# A nanobody against the helical face of a UPF0033 domain

The site on this UPF0033 domain-containing protein, from the Terrabacteria group, posed a problem of mixed chemistry. One helix displayed aromatic and aliphatic side chains among charged and amide groups, so a binder had to cover nonpolar surface while leaving the polar neighbours paired or solvated.

Target sequence: MSLFDRFIKPLVDRPDLPHLAASAPTAVATAEPRRYRLDTLGQVCPFPLVEAKQAIAQIDSGDELVIDFDCTQATDSIPNWAASAGHEVTEFNATGDASWTITVKKA

Starting nanobody: QLQLVESGGGLVQAGGSMRLSCAASRNLDNLYMGWHRQAPGKQRELVAKIWEQMTYYADSVKGRFTISRDNTKNTVYLQMNSLKVEDTAVYYCAAFDLDDTRAYWGQGTQVTVSS

Here is the predicted structure of the unmutated complex.
């Protein structure tokens, strides 16, 4: 286990490429964007932002990174970073009194 | 591309102190760095991590260990105080380089805490 593997998790069981479900004769294209979950609950600022930067570097253009965080400053810093980097915020919701989830789609 | 060279491990009595060093082959800009450890028969676990001046520690080491960095020496340190037998492990320096988007690991250094 590397330090960095703990901070990128698929939202679903990531089909690590090869993408093919085994159902049909295997001609299935798998070009759909993927969603990855990054759990940063319990990490103080600015670690959620730094973790997001690390994670986004490891996914492909068009993929989405769903980030869970409970550091209040990240409610500003993650969206500002995403905009500056040319990424798109597609969801942003409170999930508790002081916890949030934000989805960043990689440009 | 990035090389991490660890030093400072060895044998120490319980209650003692030890400092590990991790020298990077370039400046520490955009390096997200930390220390992991792996005890015999256990999975590798995060010990501490540092980004710029911000630090994070595993609960098992809070108050006893301190991670720090010296940008002029391109080096990250792990000061370990009040060592316990359960701190015995191979300690690894790790870095994620945001410029080339790769993870790098040191070779590991053995820390043995004798009772």
């Amino acid at each position: 286990m590397s330090l960095f593997d703990r901070f990128i998790k698929p939202l679903v069981d990531r089909p690590d490429l090869p993408h093919l479900a085994a159902s049909a004769p295997t001609a299935v294209a798998t070009a759909e964007p993927r969603r990855y979950r990054l759990d940063t609950l319990g990490q103080v600022c600015p670690f959620p932002l730094v973790e997001a930067k690390q994670a986004i570097a490891q996914i492909d253009s068009g993929d989405e990174l769903v980030i869970d965080f409970d550091c209040t400053q990240a409610t500003d810093s993650i969206p500002n970073w995403a905009a500056s980097a040319g990424h798109e915020v597609t969801e942003f919701n409170a999930t508790g009194d002081a916890s949030w989830t934000i989805t960043v789609k990689k440009a | 591309q990035l090389q991490l060279v660890e030093s400072g491990g060895g044998l120490v009595q319980a209650g003692g102190s030890m400092r590990l060093s991790c020298a990077a082959s370039r400046n520490l800009d955009n390096l997200y760095m930390g220390w992991h450890r792996q005890a015999p028969g256990k999975q590798r676990e995060l010990v501490a991590k540092i980004w710029e001046q911000m630090t994070y520690y595993a609960d098992s080491v809070k108050g006893r260990f301190t991670i720090s960095r010296d940008n002029t020496k391109n080096t990250v340190y792990l000061q370990m105080n009040s060592l316990k037998v359960e701190d015995t492990a191979v300690y690894y320096c790790a870095a994620f380089d945001l410029d080339d988007t790769r993870a790098y690991w040191g070779q590991g250094t053995q820390v043995t805490v004798s009772s």

All structures and changes in binding were predicted by computer, and none was measured. Numbering is sequential along each chain and follows no antibody scheme; residues are the nanobody's unless assigned to the target. Each candidate was made from, and compared with, the best design so far, called the reference.

## The aromatic patch and the base of CDR3

Tyr32→Leu in CDR1 with Trp51→Tyr in CDR2 was predicted to be about affinity-neutral, and the start remained the reference. Tyr32 had touched target Phe47, Val50 and Glu51, hydrogen-bonding to the last; leucine reached only the valine. Tyr51 kept tryptophan's contacts with target Phe47 and Val50 and added target Pro46. Gains in the shifted pose may have offset the losses.

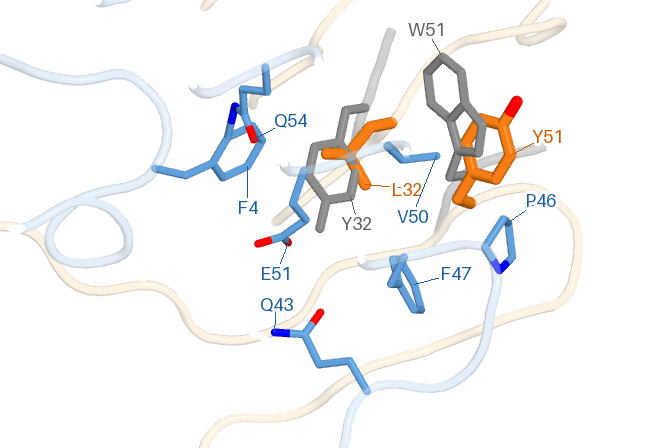
Tyr32→Leu and Trp51→Tyr near target Pro46, Phe47, Val50 and Glu51, with old side chains gray, new ones orange and target residues blue. Only one of the repeated predictions is pictured each time, with dashes for its possible hydrogen bonds; the description keeps to bonds found in a majority of the models.

For Ala94→Leu in CDR3, the prediction was reduced binding. Alanine had rested against target Leu3, and the candidate could not be placed reliably, suggesting little room for a larger side chain.

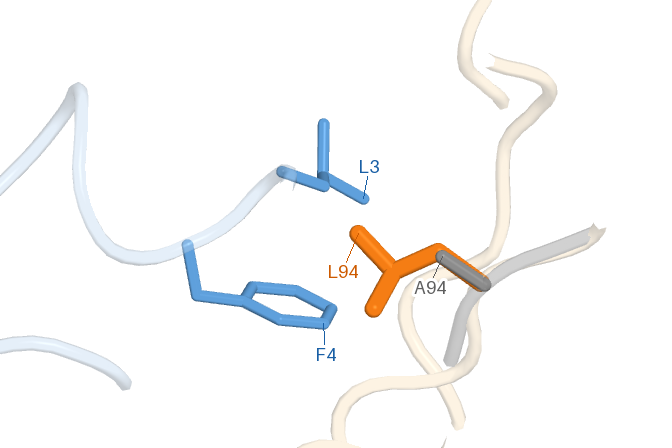
Ala94→Leu laid onto the earlier pose, beside target Leu3 and Phe4.

The candidate with Lys49→Leu in CDR2 and Ala94→Val was expected to bind less avidly than the reference. Lys49 had lain against target Phe47, hydrogen-bonded to target Gln43 and formed a salt bridge with target Glu51. Leucine could supply neither polar interaction, though with two changes and no dependable pose the cause remained open.

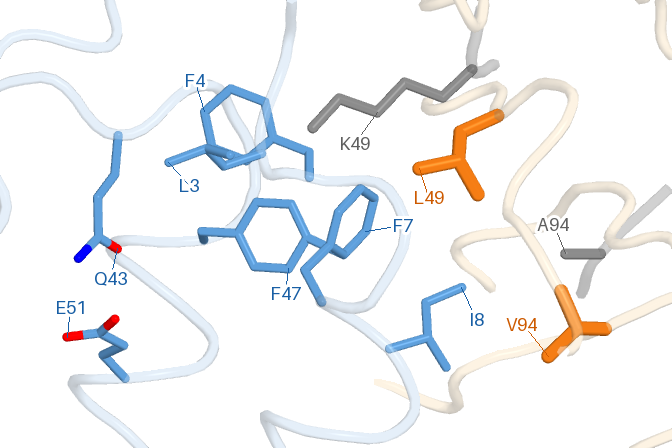
Lys49→Leu and Ala94→Val near target Leu3, Gln43, Phe47 and Glu51.

Ala94→Met, Phe96→Val and Ala103→Tyr, all in CDR3, left the nanobody a weaker predicted binder. The original residues had together covered target Leu3, Phe4 and Gln54. Redistributing their bulk may have spoiled that fit, but the new arrangement was uncertain.

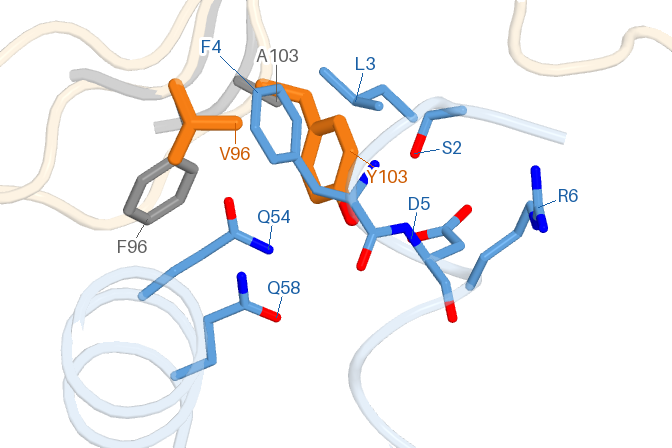
Phe96→Val and Ala103→Tyr laid onto the earlier pose, near target Leu3, Phe4 and Gln54.

In silico, Lys49→Asp lowered affinity, and no convincing complex emerged. A carboxylate replaced the positive partner of target Glu51, plausibly turning attraction into repulsion.

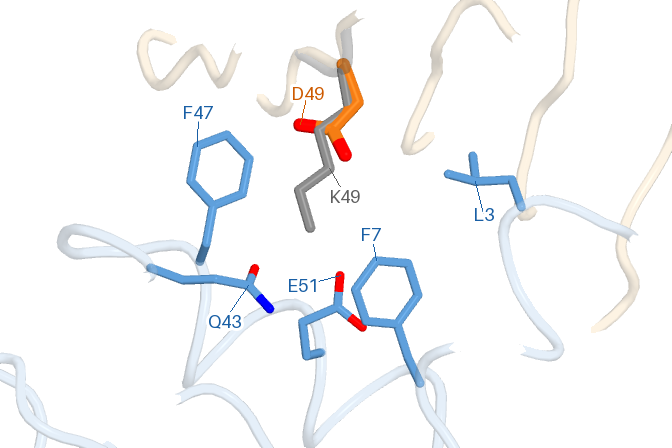
Lys49→Asp laid onto the earlier pose, near target Gln43, Phe47 and Glu51.

## The far end of CDR3 and the central contacts

Ala103→Asn was predicted to be a strongly affinity-enhancing change and gave the new reference. Alanine had simply touched target Phe4, whereas asparagine hydrogen-bonded to target Gln54 and the backbone of target Leu3. An amide, both donor and acceptor, appeared well suited to these partners. The pose also shifted, bringing Phe96 onto target Lys53 and Ala57 and drawing Thr101 back.

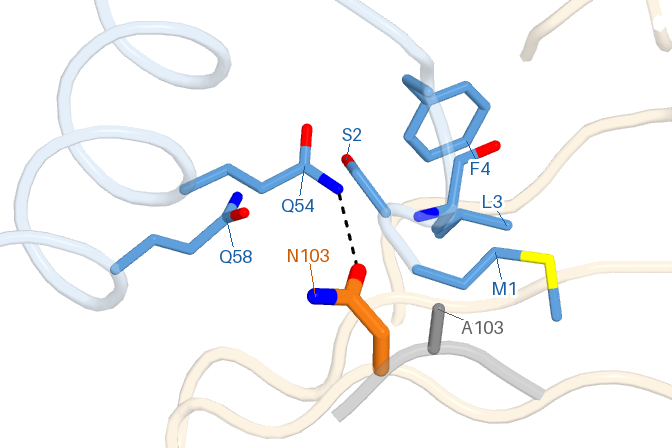
Ala103→Asn among target Leu3, Phe4 and Gln54.

For Tyr32→Phe with Ala95→Gly in CDR3, the computed result was greatly reduced binding, without a trustworthy pose. Phenylalanine lacked the hydroxyl for bonding to target Glu51. Ala95 had only grazed target Leu3, but glycine could have loosened the loop, so either change may have contributed.

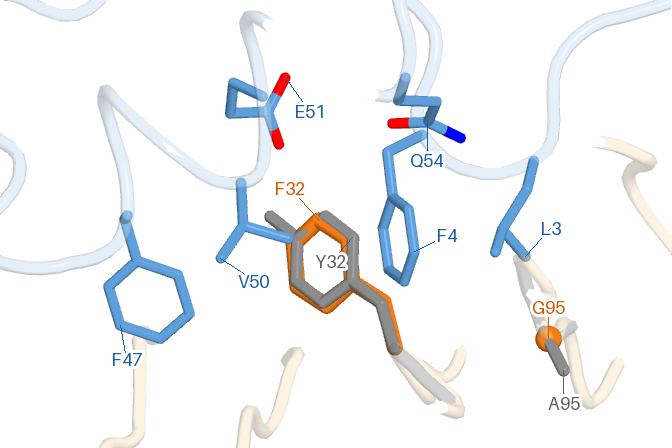
Tyr32→Phe and Ala95→Gly laid onto the earlier pose, near target Leu3, Phe47 and Glu51.

The candidate combining Met54→Leu in CDR2 with Ala94→Phe was expected to bind far less avidly. Methionine had fitted against target Pro46 and Phe47, and alanine against target Leu3. No binding mode was resolved; crowding at position 94 would agree with the earlier leucine there, but was not isolated.

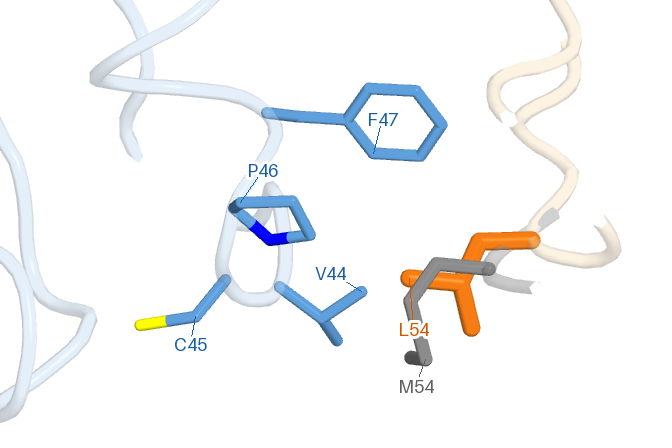
Met54→Leu beside target Val44, Pro46 and Phe47.

Tyr32→Ile with Ala94→Pro left a much weaker predicted binder of uncertain orientation. Isoleucine removed a broadly contacting ring and its hydrogen bond to target Glu51, while proline may have distorted the backbone next to target Leu3.

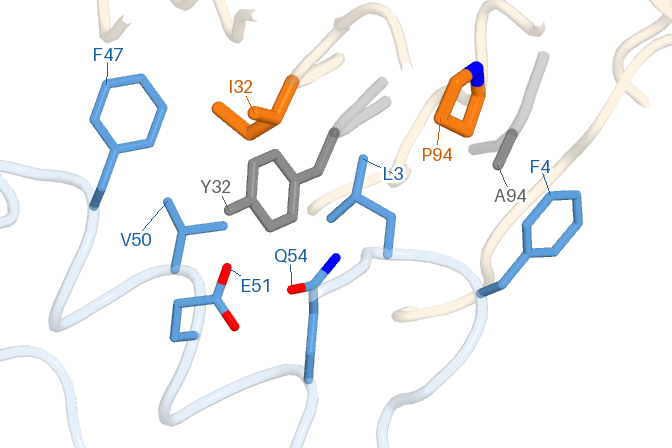
Tyr32→Ile and Ala94→Pro near target Leu3, Phe47, Val50 and Glu51.

## CDR2 and CDR3 along the helix

In silico, Trp51→Tyr and Tyr56→Gly in CDR2 with Thr101→Tyr in CDR3 raised affinity, and all three were carried forward. In a shifted pose, Tyr51 exchanged target Phe47 for target Pro46 and shared target Val50 with Leu98. Gly56 largely gave up tyrosine's contacts with target Gln43 and Phe47. Tyr101 reached target Lys53 and Ala57 and hydrogen-bonded to target Trp81. The gain could be credited only to the set.

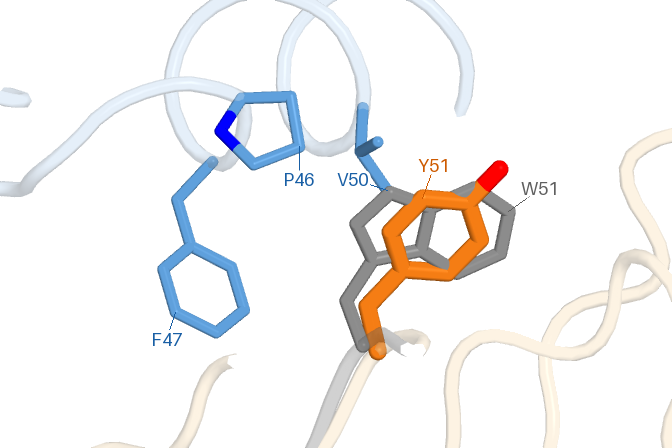
Trp51→Tyr near target Pro46, Phe47 and Val50, with the old binder laid onto the new pose.

Met54→Tyr with Leu98→Phe in CDR3 was modelled as affinity-reducing. Phe98 added target Lys53 and Gln54, but Tyr54 lost target Val44. As the pose moved, Tyr51 left target Pro46, and Phe96 and Tyr101 left target Lys53. The rigid rings may have been accommodated at their neighbours' expense.

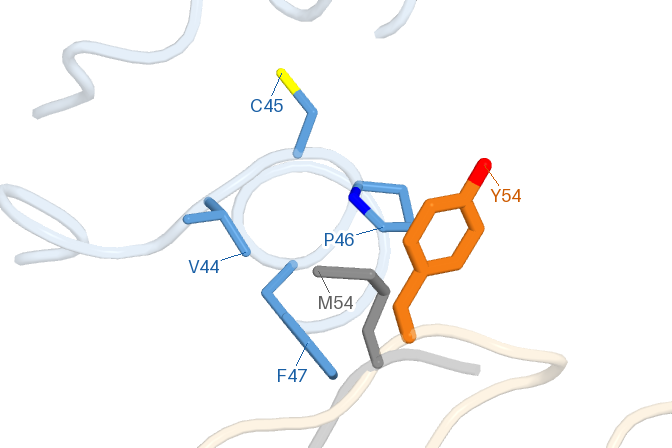
Met54→Tyr beside target Val44, Pro46 and Phe47.

For Asn103→Trp, the prediction was sharply reduced binding, with no reliable placement. Asparagine had hydrogen-bonded to target Gln54, an arrangement that a bulky indole probably could not reproduce.

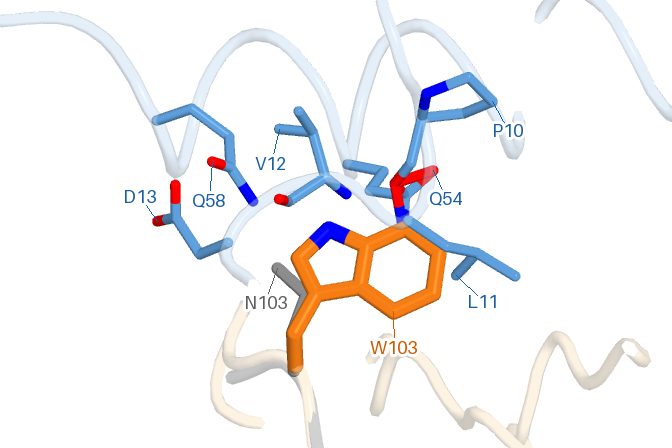
Asn103→Trp laid onto the earlier pose, near target Gln54 and Gln58.

The candidate bearing Tyr57→Ile in CDR2, Tyr101→Val and Asn103→Thr was expected to bind less avidly. Position 57 made no lasting contact in either form. Val101 kept target Ala57 but lost target Lys53 and Trp81, and Thr103 merely brushed target Gln54, perhaps too short to maintain the hydrogen bond.

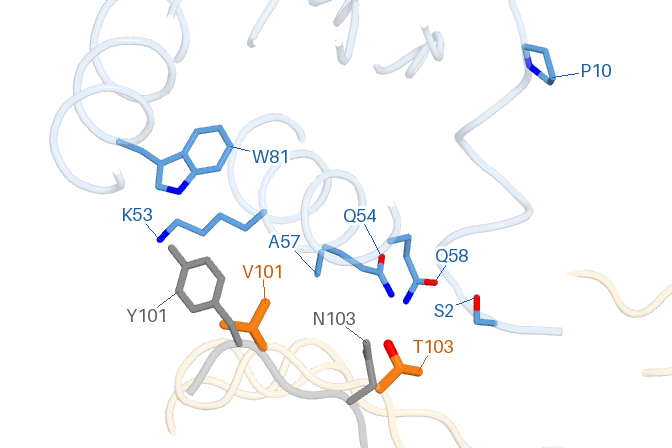
Tyr101→Val and Asn103→Thr near target Lys53, Gln54, Ala57 and Trp81.

Ala94→Val with Tyr101→Trp left a far weaker predicted binder, lacking a credible pose. Tryptophan may have fitted poorly where tyrosine had met target Lys53, Ala57 and Trp81. Ala94 no longer touched the target consistently, so any harm from valine may have been indirect.

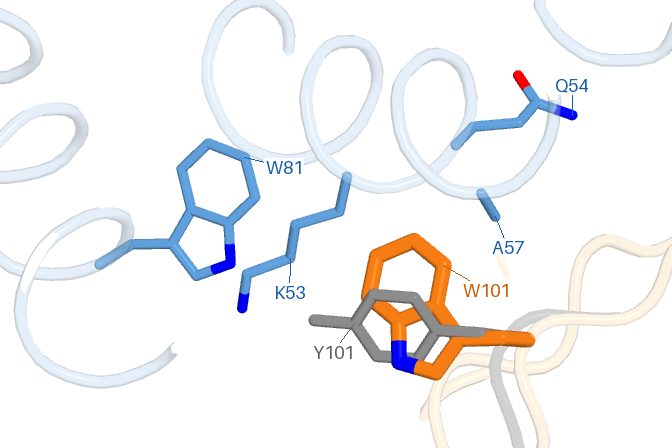
Tyr101→Trp laid onto the earlier pose, near target Lys53, Ala57 and Trp81.

## CDR1 and the surrounding rim

In silico, Tyr32→Thr lowered affinity greatly and left the complex ill defined. Tyrosine had spanned target Phe47, Val50, Glu51 and Gln54. Threonine retained a hydroxyl, but presumably lacked both the surface and the reach to the glutamate.

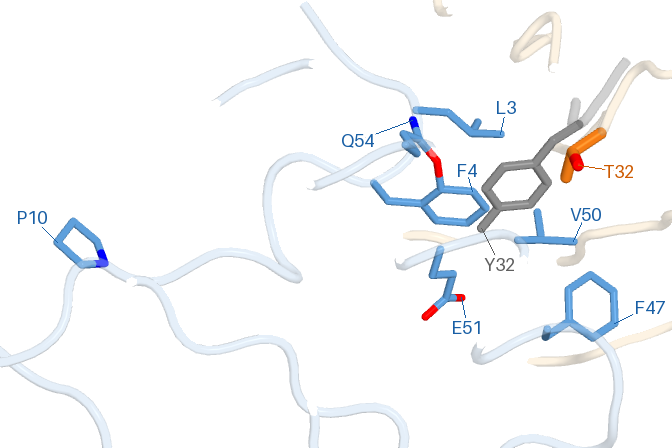
Tyr32→Thr near target Phe47, Val50, Glu51 and Gln54.

Gly34→Arg in CDR1 with Tyr101→Thr was computed to be affinity-enhancing and became the reference. Glycine had made no steady contact, and arginine only skimmed target Gln54. Thr101 surrendered target Lys53 and Trp81 and scarcely reached target Ala57. The pose shifted, but these contacts did not explain the gain.

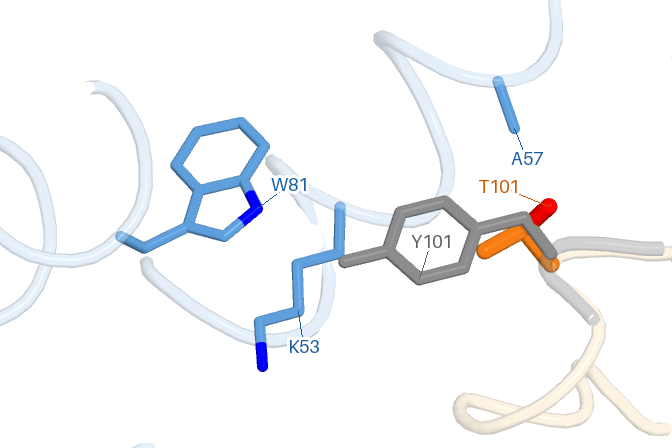
Tyr101→Thr beside target Lys53, Ala57 and Trp81.

For Ile50→Val in CDR2 with Asn103→Thr, the prediction was reduced binding. Position 50 stayed at the margin of target Phe47, while threonine again lost the hydrogen bond to target Gln54. That loss was the likelier cause, although the threonine was never tested alone.

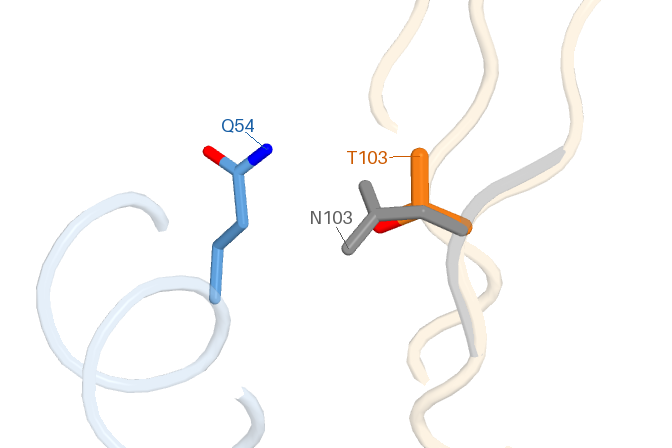
Asn103→Thr beside target Gln54, with the old binder laid onto the new pose.

## The interface as a whole

The best design carried Gly34→Arg, Trp51→Tyr, Tyr56→Gly and Ala103→Asn, and ranked far above the start in predicted binding.

Final sequence: QLQLVESGGGLVQAGGSMRLSCAASRNLDNLYMRWHRQAPGKQRELVAKIYEQMTGYADSVKGRFTISRDNTKNTVYLQMNSLKVEDTAVYYCAAFDLDDTRNYWGQGTQVTVSS

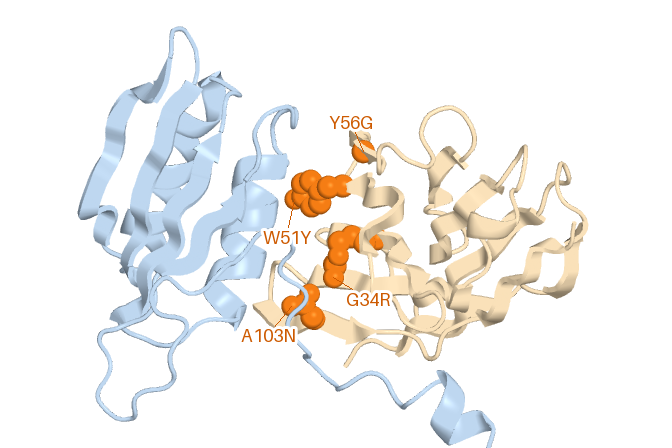
The final complex, with the target pale blue, the binder pale orange and side chains that differ from the start as orange spheres.

The predictions favored nonpolar packing held by three polar anchors: Tyr32 bonded to target Glu51, the positive Lys49 paired with target Glu51 and Gln43, and the amide of Asn103 bonded to target Gln54. Around them, Tyr51 and the flexible Met54 covered target Val44, Pro46, Phe47 and Val50, while hydrophobic Phe96 and Leu98 followed the helix. Framework His36 and Trp105 met target Asp16. Arg34, Tyr51 and Gly56 were favored only within combinations, and position 101 did not require a ring.

The predictions disfavored an acid at position 49, great bulk at 103, and paired aromatics at 54 and 98. Every candidate that replaced the small Ala94 fared worse, although only leucine was tested alone. Tyrosine was the safest choice at 32, its loss having been tolerated only once, as leucine alongside Tyr51 in the starting design.